# Nanobody edits against a Bacteroidales CdiI immunity protein

The target was a CdiI immunity protein domain-containing protein from Bacteroidales.

Target sequence: MNSDLLFYLFNDFIGGADDDNLSMKYLNLDLNDSCSLRKFICDEIKPFFEAHFSLAQKEELYAFLLKLESGEIKLDVNEFENQLFPFNTPNNLHGFYKIIRNVLYE

Starting nanobody (VHH), numbered sequentially along the chain: QVQLQESGGGLVQAGGSLRLSCAASGSITSDYLSGWYRQAPGKQREFVAISKGDRTRYAGSVKGRFTISRDNAKNTVYLQMNSLEPEDTAVYYCNVRQGGNQYWGQGTQVTVSA

Predicted complex (target, then binder):
Amino acid sequence: MNSDLLFYLFNDFIGGADDDNLSMKYLNLDLNDSCSLRKFICDEIKPFFEAHFSLAQKEELYAFLLKLESGEIKLDVNEFENQLFPFNTPNNLHGFYKIIRNVLYE
Amino acid sequence: QVQLQESGGGLVQAGGSLRLSCAASGSITSDYLSGWYRQAPGKQREFVAISKGDRTRYAGSVKGRFTISRDNAKNTVYLQMNSLEPEDTAVYYCNVRQGGNQYWGQGTQVTVSA
């Protein structure tokens, strides 16, 4: 089990192009702010998740998020930064994973 | 599954040019994300370039010198590297993302001599 599906959630934001209106909209997004994060996941991520993830992929991501939340596995911050998202890497990765799981599955 | 094969690496003098190729095969579609990363000895793998639809992004150290492109008929991604410097010496890896999966090639060595 690896981070591929977690990053697939953010597929539209990978490599954040300077001339991409969607990426520019979120340059100042603070993923540490739970209200901003929830809104971002609801607005941009959940529609992609519903449209592009198979049932098996949704189940796999759920299990992966639980392991990240529990600390059983840890994501290297450099791995997140190598995706080159337009927004900054959150400091509270535990809270970040929990909010993602909450919004996508509940 | 997608298989990636890089080619085009080699030894070149500073100021020279190389073109890297990454042939994608297997269950490939034309709407994949593609990119190039590199790893010098003793360093972490670092981003070089990414192609996202008709948009591209480059690491600051290579912008203006390197160009990523693709030929969808051949399912091949290219990295044109101009004005090469010794600091560009590294193993270059092709990366493709499709359908929630990330694929990597075995890498091709680029060595730039002073």

All structures and binding changes below were predicted by computation, not observed in experiments.

## Gly99→Met

Binder Gly99, in CDR3, hydrogen-bonded through its backbone to target Gln57. The edit yielded a binder with predicted affinity about equal to that of the starting design, which remained the current lead. Met99 kept the same bond, probably because a backbone contact asks little of the side chain.

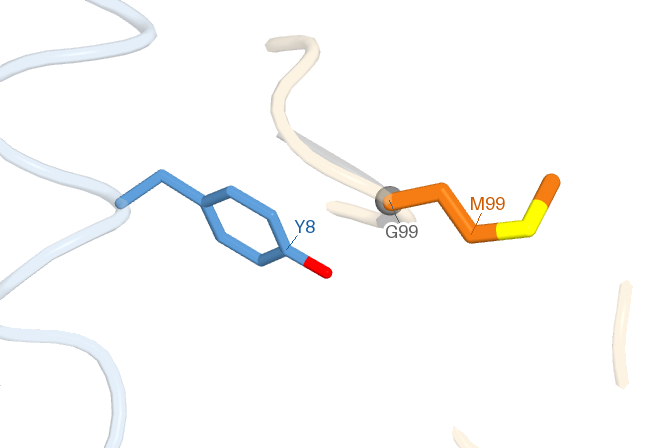
Gly99→Met near target Tyr8, with the old side chain gray, the new one orange and target residues blue. Dashes in these pictures mark polar contacts in a single prediction; the discussion ignores those that don't recur across predictions.

## Arg55→Tyr and Gly100→Lys

Binder Arg55 (CDR2) rested against target Asp20, while Gly100 (CDR3) grazed target Asp4, Leu5, Tyr8 and Gln57. Against the current lead, this mutant was predicted to bind far more weakly. It had no reliable pose. Tyrosine removed a positive charge beside an acidic residue, and lysine may have crowded a spot suited to glycine; either could have been responsible.

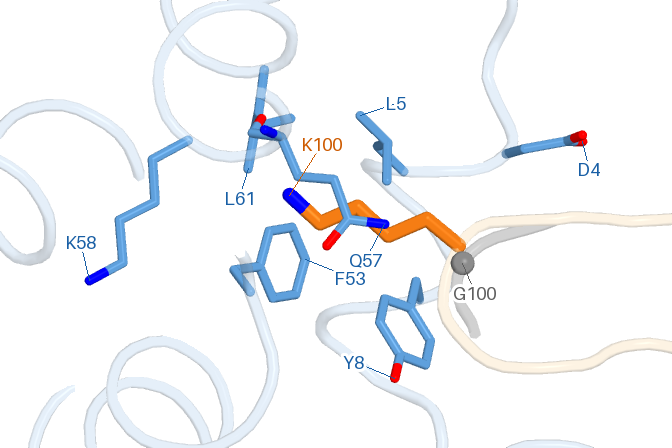
Gly100→Lys, overlaid on the earlier design's pose, with target Asp4, Leu5, Tyr8 and Gln57.

## Arg57→Lys

In CDR2, binder Arg57 lay against target Gly15. Predicted affinity was roughly retained, and the current lead stayed unchanged. Lys57 hydrogen-bonded to the backbone of target Gly16, so one long, positive side chain apparently stood in for another along this loop.

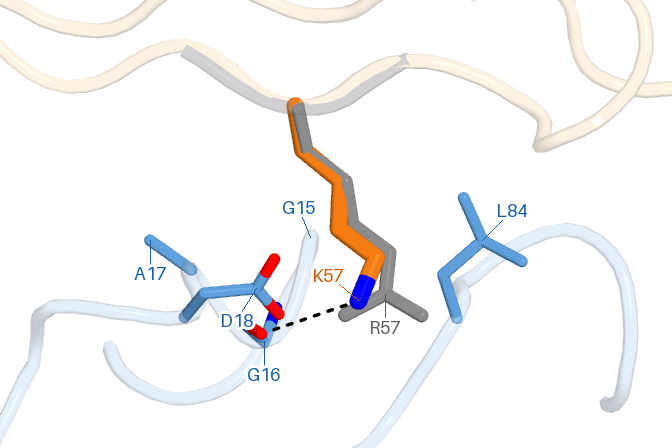
Arg57→Lys beside target Gly15, Gly16, Ala17 and Asp18.

## Thr56→Ser and Asn101→Arg

Binder Thr56 (CDR2) had no steady contact with the target, and Asn101 (CDR3) only brushed target Asp4. Predicted binding moved upward, and the mutant became the current lead. Ser56 still made no steady contact and Arg101 still only brushed Asp4, so their contacts did not explain the gain. Charge attraction to Asp4 was possible, but neither edit was tested alone.

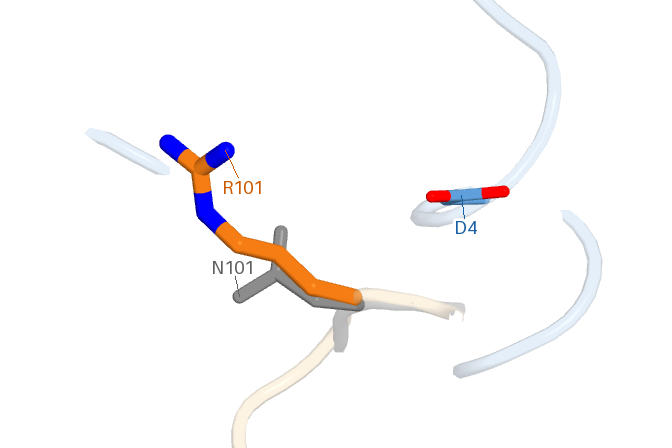
Asn101→Arg near target Asp4.

## Lys52→Asn and Arg57→Asn

In the current lead's CDR2, Lys52 hydrogen-bonded to the backbone of target Asp12 and Ile14. Binder Arg57 lay against target Gly15 and Asp20, forming a salt bridge with the latter. With these edits, the nanobody was expected to bind much less strongly. No dependable pose emerged. Asparagine is shorter and neutral, so it plausibly lacked both the reach and the charge for this acidic stretch.

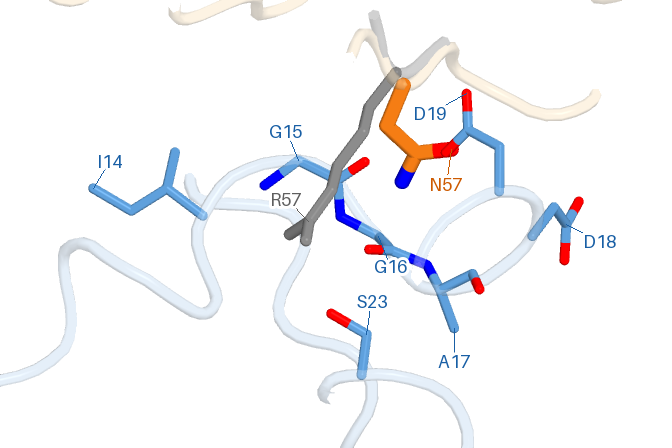
Arg57→Asn, overlaid on the earlier design's pose, along target Ile14 to Asp19.

## Arg57→Lys and Gly100→Thr

Binder Arg57 touched target Gly15 and formed a salt bridge with Asp20, while binder Gly100 skimmed target Asp4, Leu5, Tyr8 and Gln57. Predicted affinity went down sharply, and the mutant could not be placed with confidence. Since Lys57 had been tolerated alone, suspicion fell on the branched threonine. That earlier test, however, used a design without the Asp20 salt bridge.

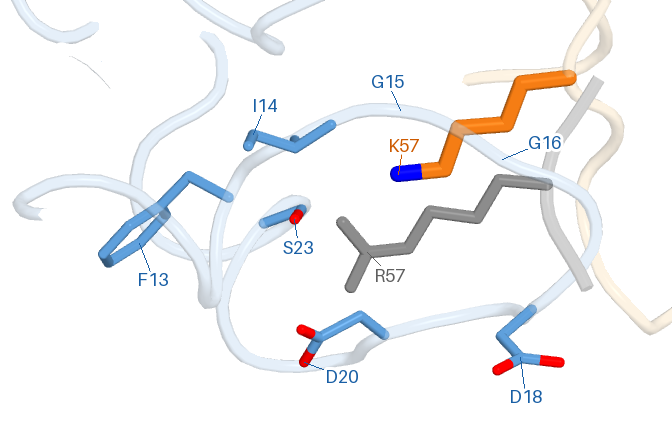
Arg57→Lys with target Ile14, Gly15, Gly16, Asp18 and Asp20.

## Gly99→Ser and Arg101→Tyr

Binder Gly99 made its backbone bond to target Gln57, and binder Arg101 had only a glancing contact with target Asp4. Together, the edits yielded a tighter predicted binder, which became the current lead, carrying Ser56, Ser99 and Tyr101.

Ser99 preserved the backbone bond. Tyr101 settled against target Leu5 and Gln57 and hydrogen-bonded to Glu60. Elsewhere, binder Arg57 gained contact with target Ala17, and binder Arg55 lost contact with Asp20. Tyrosine's ring and hydroxyl suited this mixed nonpolar and polar patch, although the pairing left each edit's share uncertain.

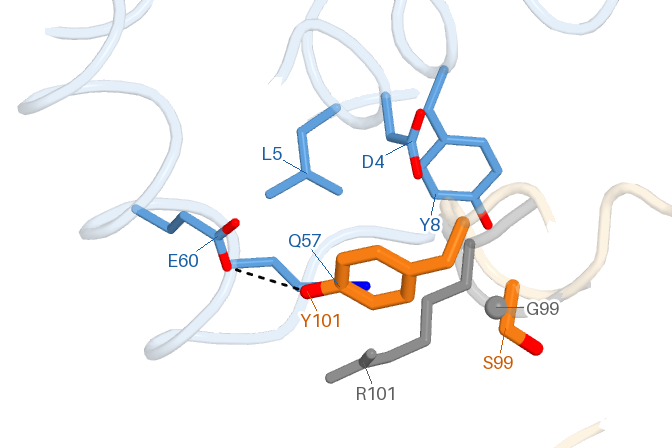
Arg101→Tyr and Gly99→Ser with target Asp4, Leu5, Tyr8, Gln57 and Glu60.

## Gln102→Tyr

Binder Gln102, in CDR3, sat against target Asp4 and hydrogen-bonded to it through both backbone and side chain. Relative to the current lead, the mutant bound far more weakly in the prediction. Its pose was unreliable. This lone edit suggested that a bulky, rigid ring could not reproduce the fit of a flexible amide against Asp4.

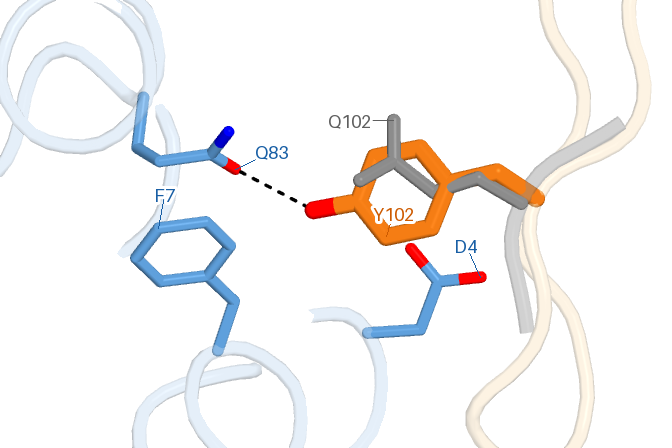
Gln102→Tyr near target Asp4, Phe7 and Gln83.

## Lys52→Phe and Arg57→Trp

Binder Lys52 bonded to the backbone of target Asp12 and Ile14, and binder Arg57 leaned on target Ala17. Computed affinity was greatly diminished compared with the current lead. No convincing pose was found. Phenylalanine cannot donate lysine's hydrogen bonds, and both edits put uncharged bulk against an acidic surface, a likely mismatch.

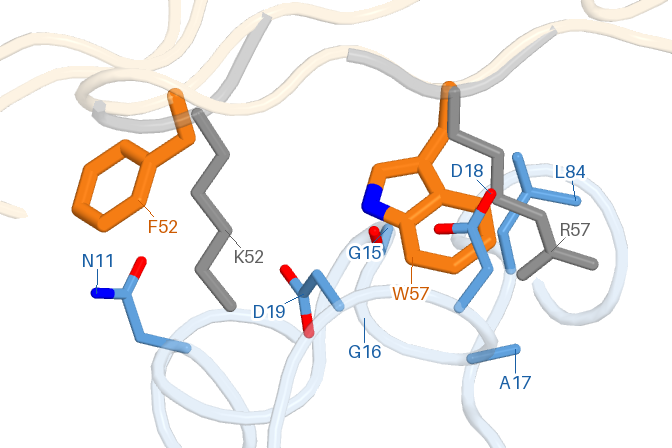
Arg57→Trp and Lys52→Phe, overlaid on the earlier design's pose, with target Asn11 and Gly15 to Asp19.

## Arg97→Asn and Tyr101→Phe

In the binder's CDR3, Arg97 lay on target Ile14 and hydrogen-bonded to Gln83. Binder Tyr101 covered target Leu5 and Gln57 and bonded to Glu60. Predicted binding moved steeply downward, leaving no trustworthy pose. Asparagine was probably too short to span Ile14 and Gln83, and phenylalanine lacked the hydroxyl for Glu60. The two costs could not be separated.

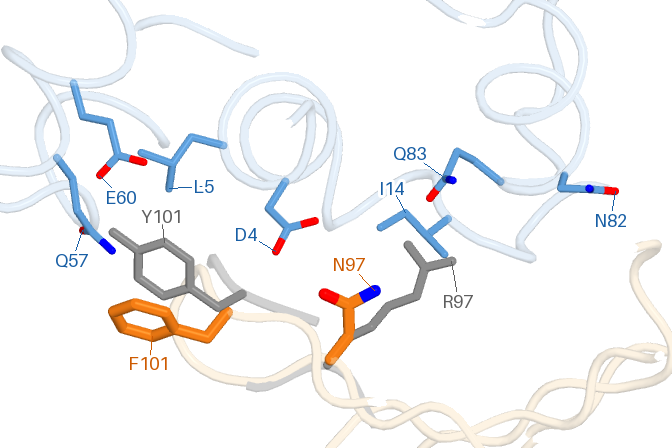
Tyr101→Phe and Arg97→Asn, overlaid on the earlier design's pose, with target Leu5, Ile14, Gln57, Glu60 and Gln83.

## Gly100→Arg and Tyr101→Arg

Binder Gly100 lightly touched target Asp4, Leu5, Tyr8 and Gln57, next to binder Tyr101 with its contacts to Leu5, Gln57 and Glu60. Edited this way, the nanobody was expected to bind much less strongly than the current lead. Its placement was uncertain. Arg101 had been compatible with a pose earlier, which pointed to crowding at position 100 on top of losing the tyrosine.

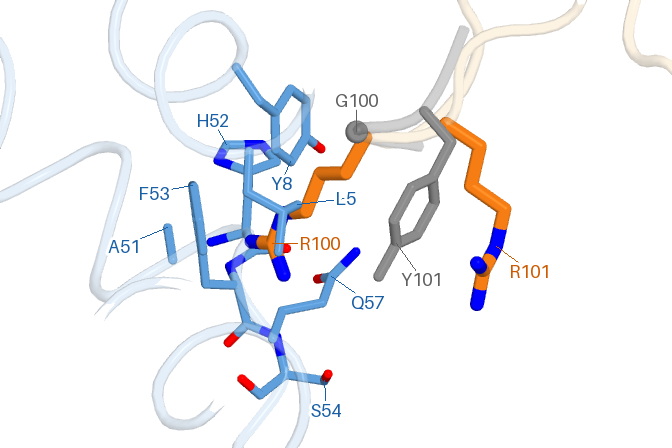
Gly100→Arg and Tyr101→Arg, overlaid on the earlier design's pose, near target Leu5, Tyr8, Phe53 and Gln57.

## Tyr101→His

Binder Tyr101 rested on target Leu5 and Gln57 and reached Glu60 with a hydrogen bond. Predicted affinity went down with this edit. His101 merely grazed target Asp4, and binder framework residue Arg45 lost a backbone bond to target Asn78. The smaller, more polar ring seemed unable to cover Leu5 or reach Glu60. As a single edit, this showed that the tyrosine itself mattered to the prediction.

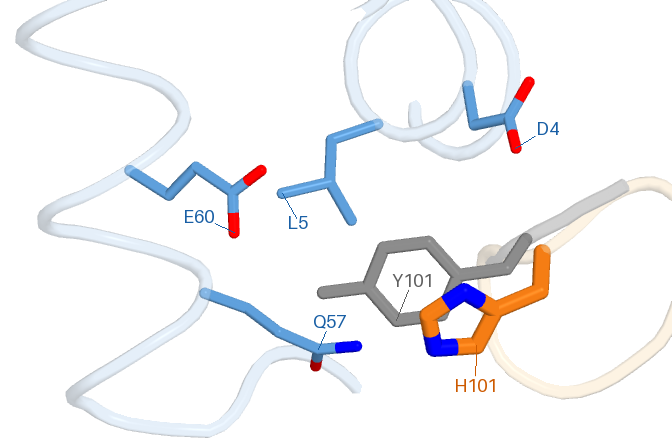
Tyr101→His with target Asp4, Leu5, Gln57 and Glu60.

## Leu33→Ser and Gly100→Thr

Binder Leu33, in CDR1, nestled against target Ile14, and binder Gly100 skimmed target Asp4, Leu5, Tyr8 and Gln57. The pair yielded a far looser predicted binder, without a credible pose. Serine gave up nonpolar bulk beside Ile14. Every mutant that replaced Gly100 also lost its pose, suggesting little room there, although each carried a second edit.

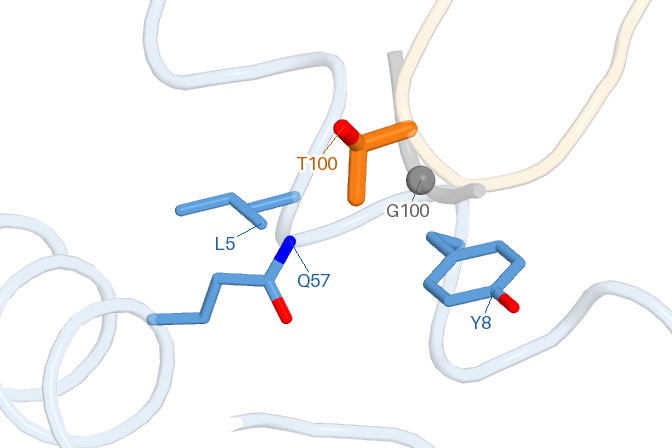
Gly100→Thr near target Leu5, Tyr8 and Gln57.

## Ser56→Tyr and Tyr101→Arg

Binder Ser56 had no lasting target contact, whereas binder Tyr101 engaged target Leu5, Gln57 and Glu60. This mutant was predicted to bind more weakly than the current lead. Tyr56 found no steady partner, Arg101 only brushed target Asn2 and Asp4, and binder framework residue Phe47 lost a backbone bond to target Asn82. Losing Tyr101's contacts was the likelier cause, in keeping with the histidine result.

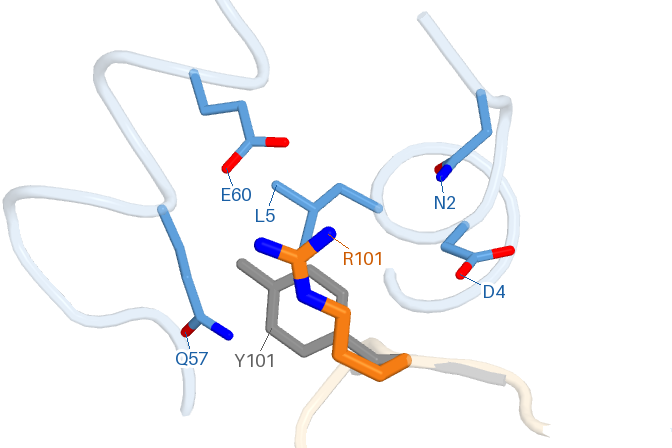
Tyr101→Arg with target Asn2, Asp4, Leu5, Gln57 and Glu60.

## Leu33→Ile

Binder Leu33 sat against target Ile14. Modelled affinity improved with this edit, and the mutant became the current lead. Ile33 itself only grazed target Asn11, but binder Lys52 gained a hydrogen bond to that residue's backbone. The benefit may therefore have been indirect, with isoleucine's different branching letting the lysine settle more fully against the target.

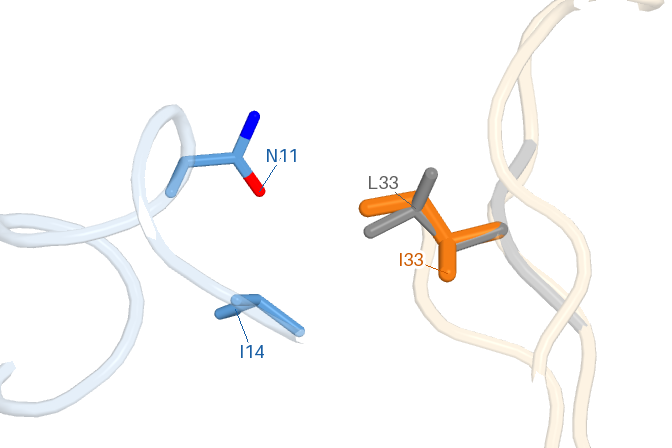
Leu33→Ile beside target Asn11 and Ile14.

## Arg97→Lys and Tyr101→Val

Binder Arg97 lay along target Ile14 and bonded to Gln83, while binder Tyr101 now contacted target Leu5 and Glu60. Predicted binding moved downward from the current lead. Lys97 kept only faint contact with Ile14 and Gln83, and Val101 just brushed target Asp4. Charge alone apparently did not reproduce the contacts of arginine's broad guanidinium group, and valine was too short to reach Glu60. Either edit could have contributed.

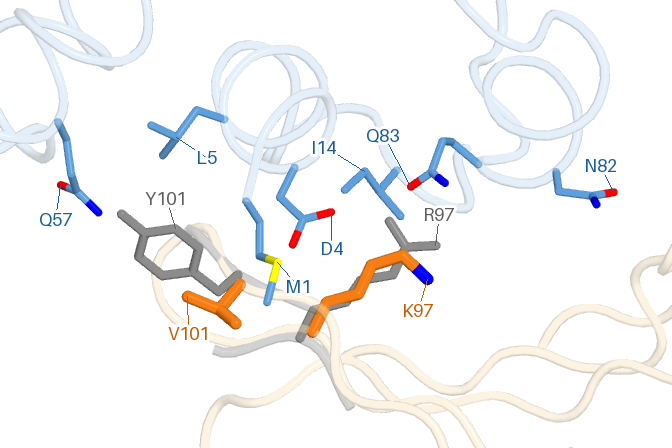
Tyr101→Val and Arg97→Lys with target Asp4, Leu5, Ile14, Gln57 and Gln83.

## Tyr101→Asn

Binder Tyr101 pressed on target Leu5 and hydrogen-bonded to Glu60. With the starting asparagine restored, the nanobody was expected to bind far less strongly, and the current lead was kept. Asn101 made only marginal contact with target Asp4. It could form hydrogen bonds in principle, but presumably lacked tyrosine's length and nonpolar face.

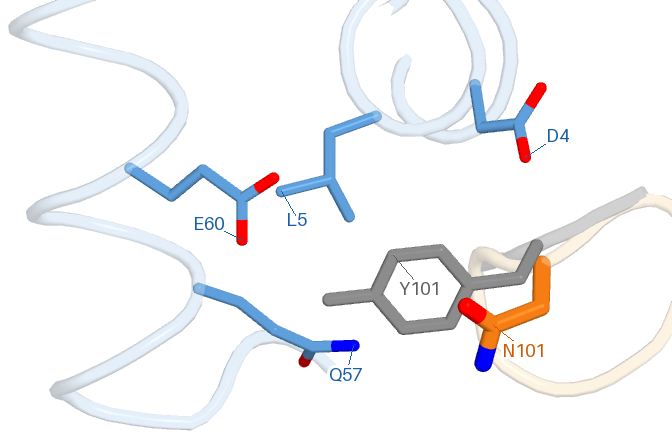
Tyr101→Asn with target Asp4, Leu5, Gln57 and Glu60.

## The resulting design

The best design overall was the Leu33→Ile mutant, which differed from the start by Leu33→Ile, Thr56→Ser, Gly99→Ser and Asn101→Tyr. It was predicted to bind far better than the starting nanobody, with a confidently modelled interface.

Final sequence: QVQLQESGGGLVQAGGSLRLSCAASGSITSDYISGWYRQAPGKQREFVAISKGDRSRYAGSVKGRFTISRDNAKNTVYLQMNSLEPEDTAVYYCNVRQSGYQYWGQGTQVTVSA

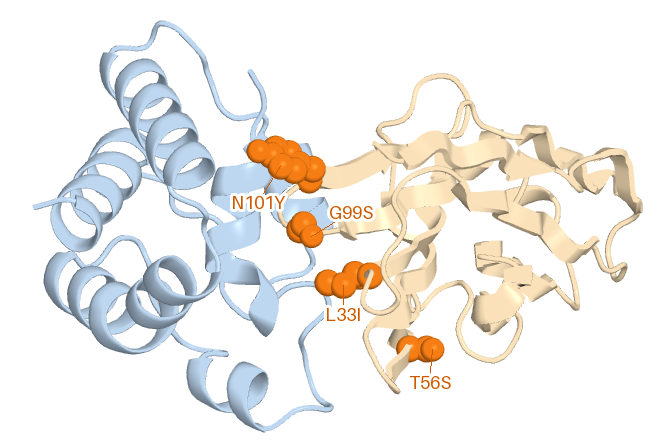
The whole final complex, with the target pale blue, the binder pale orange and side chains that differ from the start as orange spheres.

## What the predictions favored against this target

In the binder's CDR3, the predictions favored tyrosine at 101, with its ring on target Leu5 and its hydroxyl toward Glu60. Arg97 spanned target Ile14 and Gln83, and Gln102 fitted against Asp4. Position 99 bonded to target Gln57 through its backbone and accepted glycine, methionine or serine. Glycine was the safest choice at 100.

In CDR2, long, positive side chains were preferred. Binder Lys52 bonded to the backbone of target Asn11, Asp12 and Ile14, while Arg55 and Arg57 formed salt bridges with Asp20 and Asp19, respectively. Lysine at 57 was tolerated in the starting design, and position 56 made no steady contact. In CDR1, isoleucine was favored over leucine at 33.

Other contacts were never tested by editing. Binder Ile50 touched target Gly15, and framework residues Tyr37, Gln44, Arg45 and Phe47 met the patch formed by target Asn78, Asn82 and Leu84.

The clearest predicted penalties came from histidine or asparagine at binder position 101 and tyrosine at 102. Evidence from paired edits also argued against adding a side chain at 100, shortening Arg97, placing serine at 33, or removing CDR2's positive charges.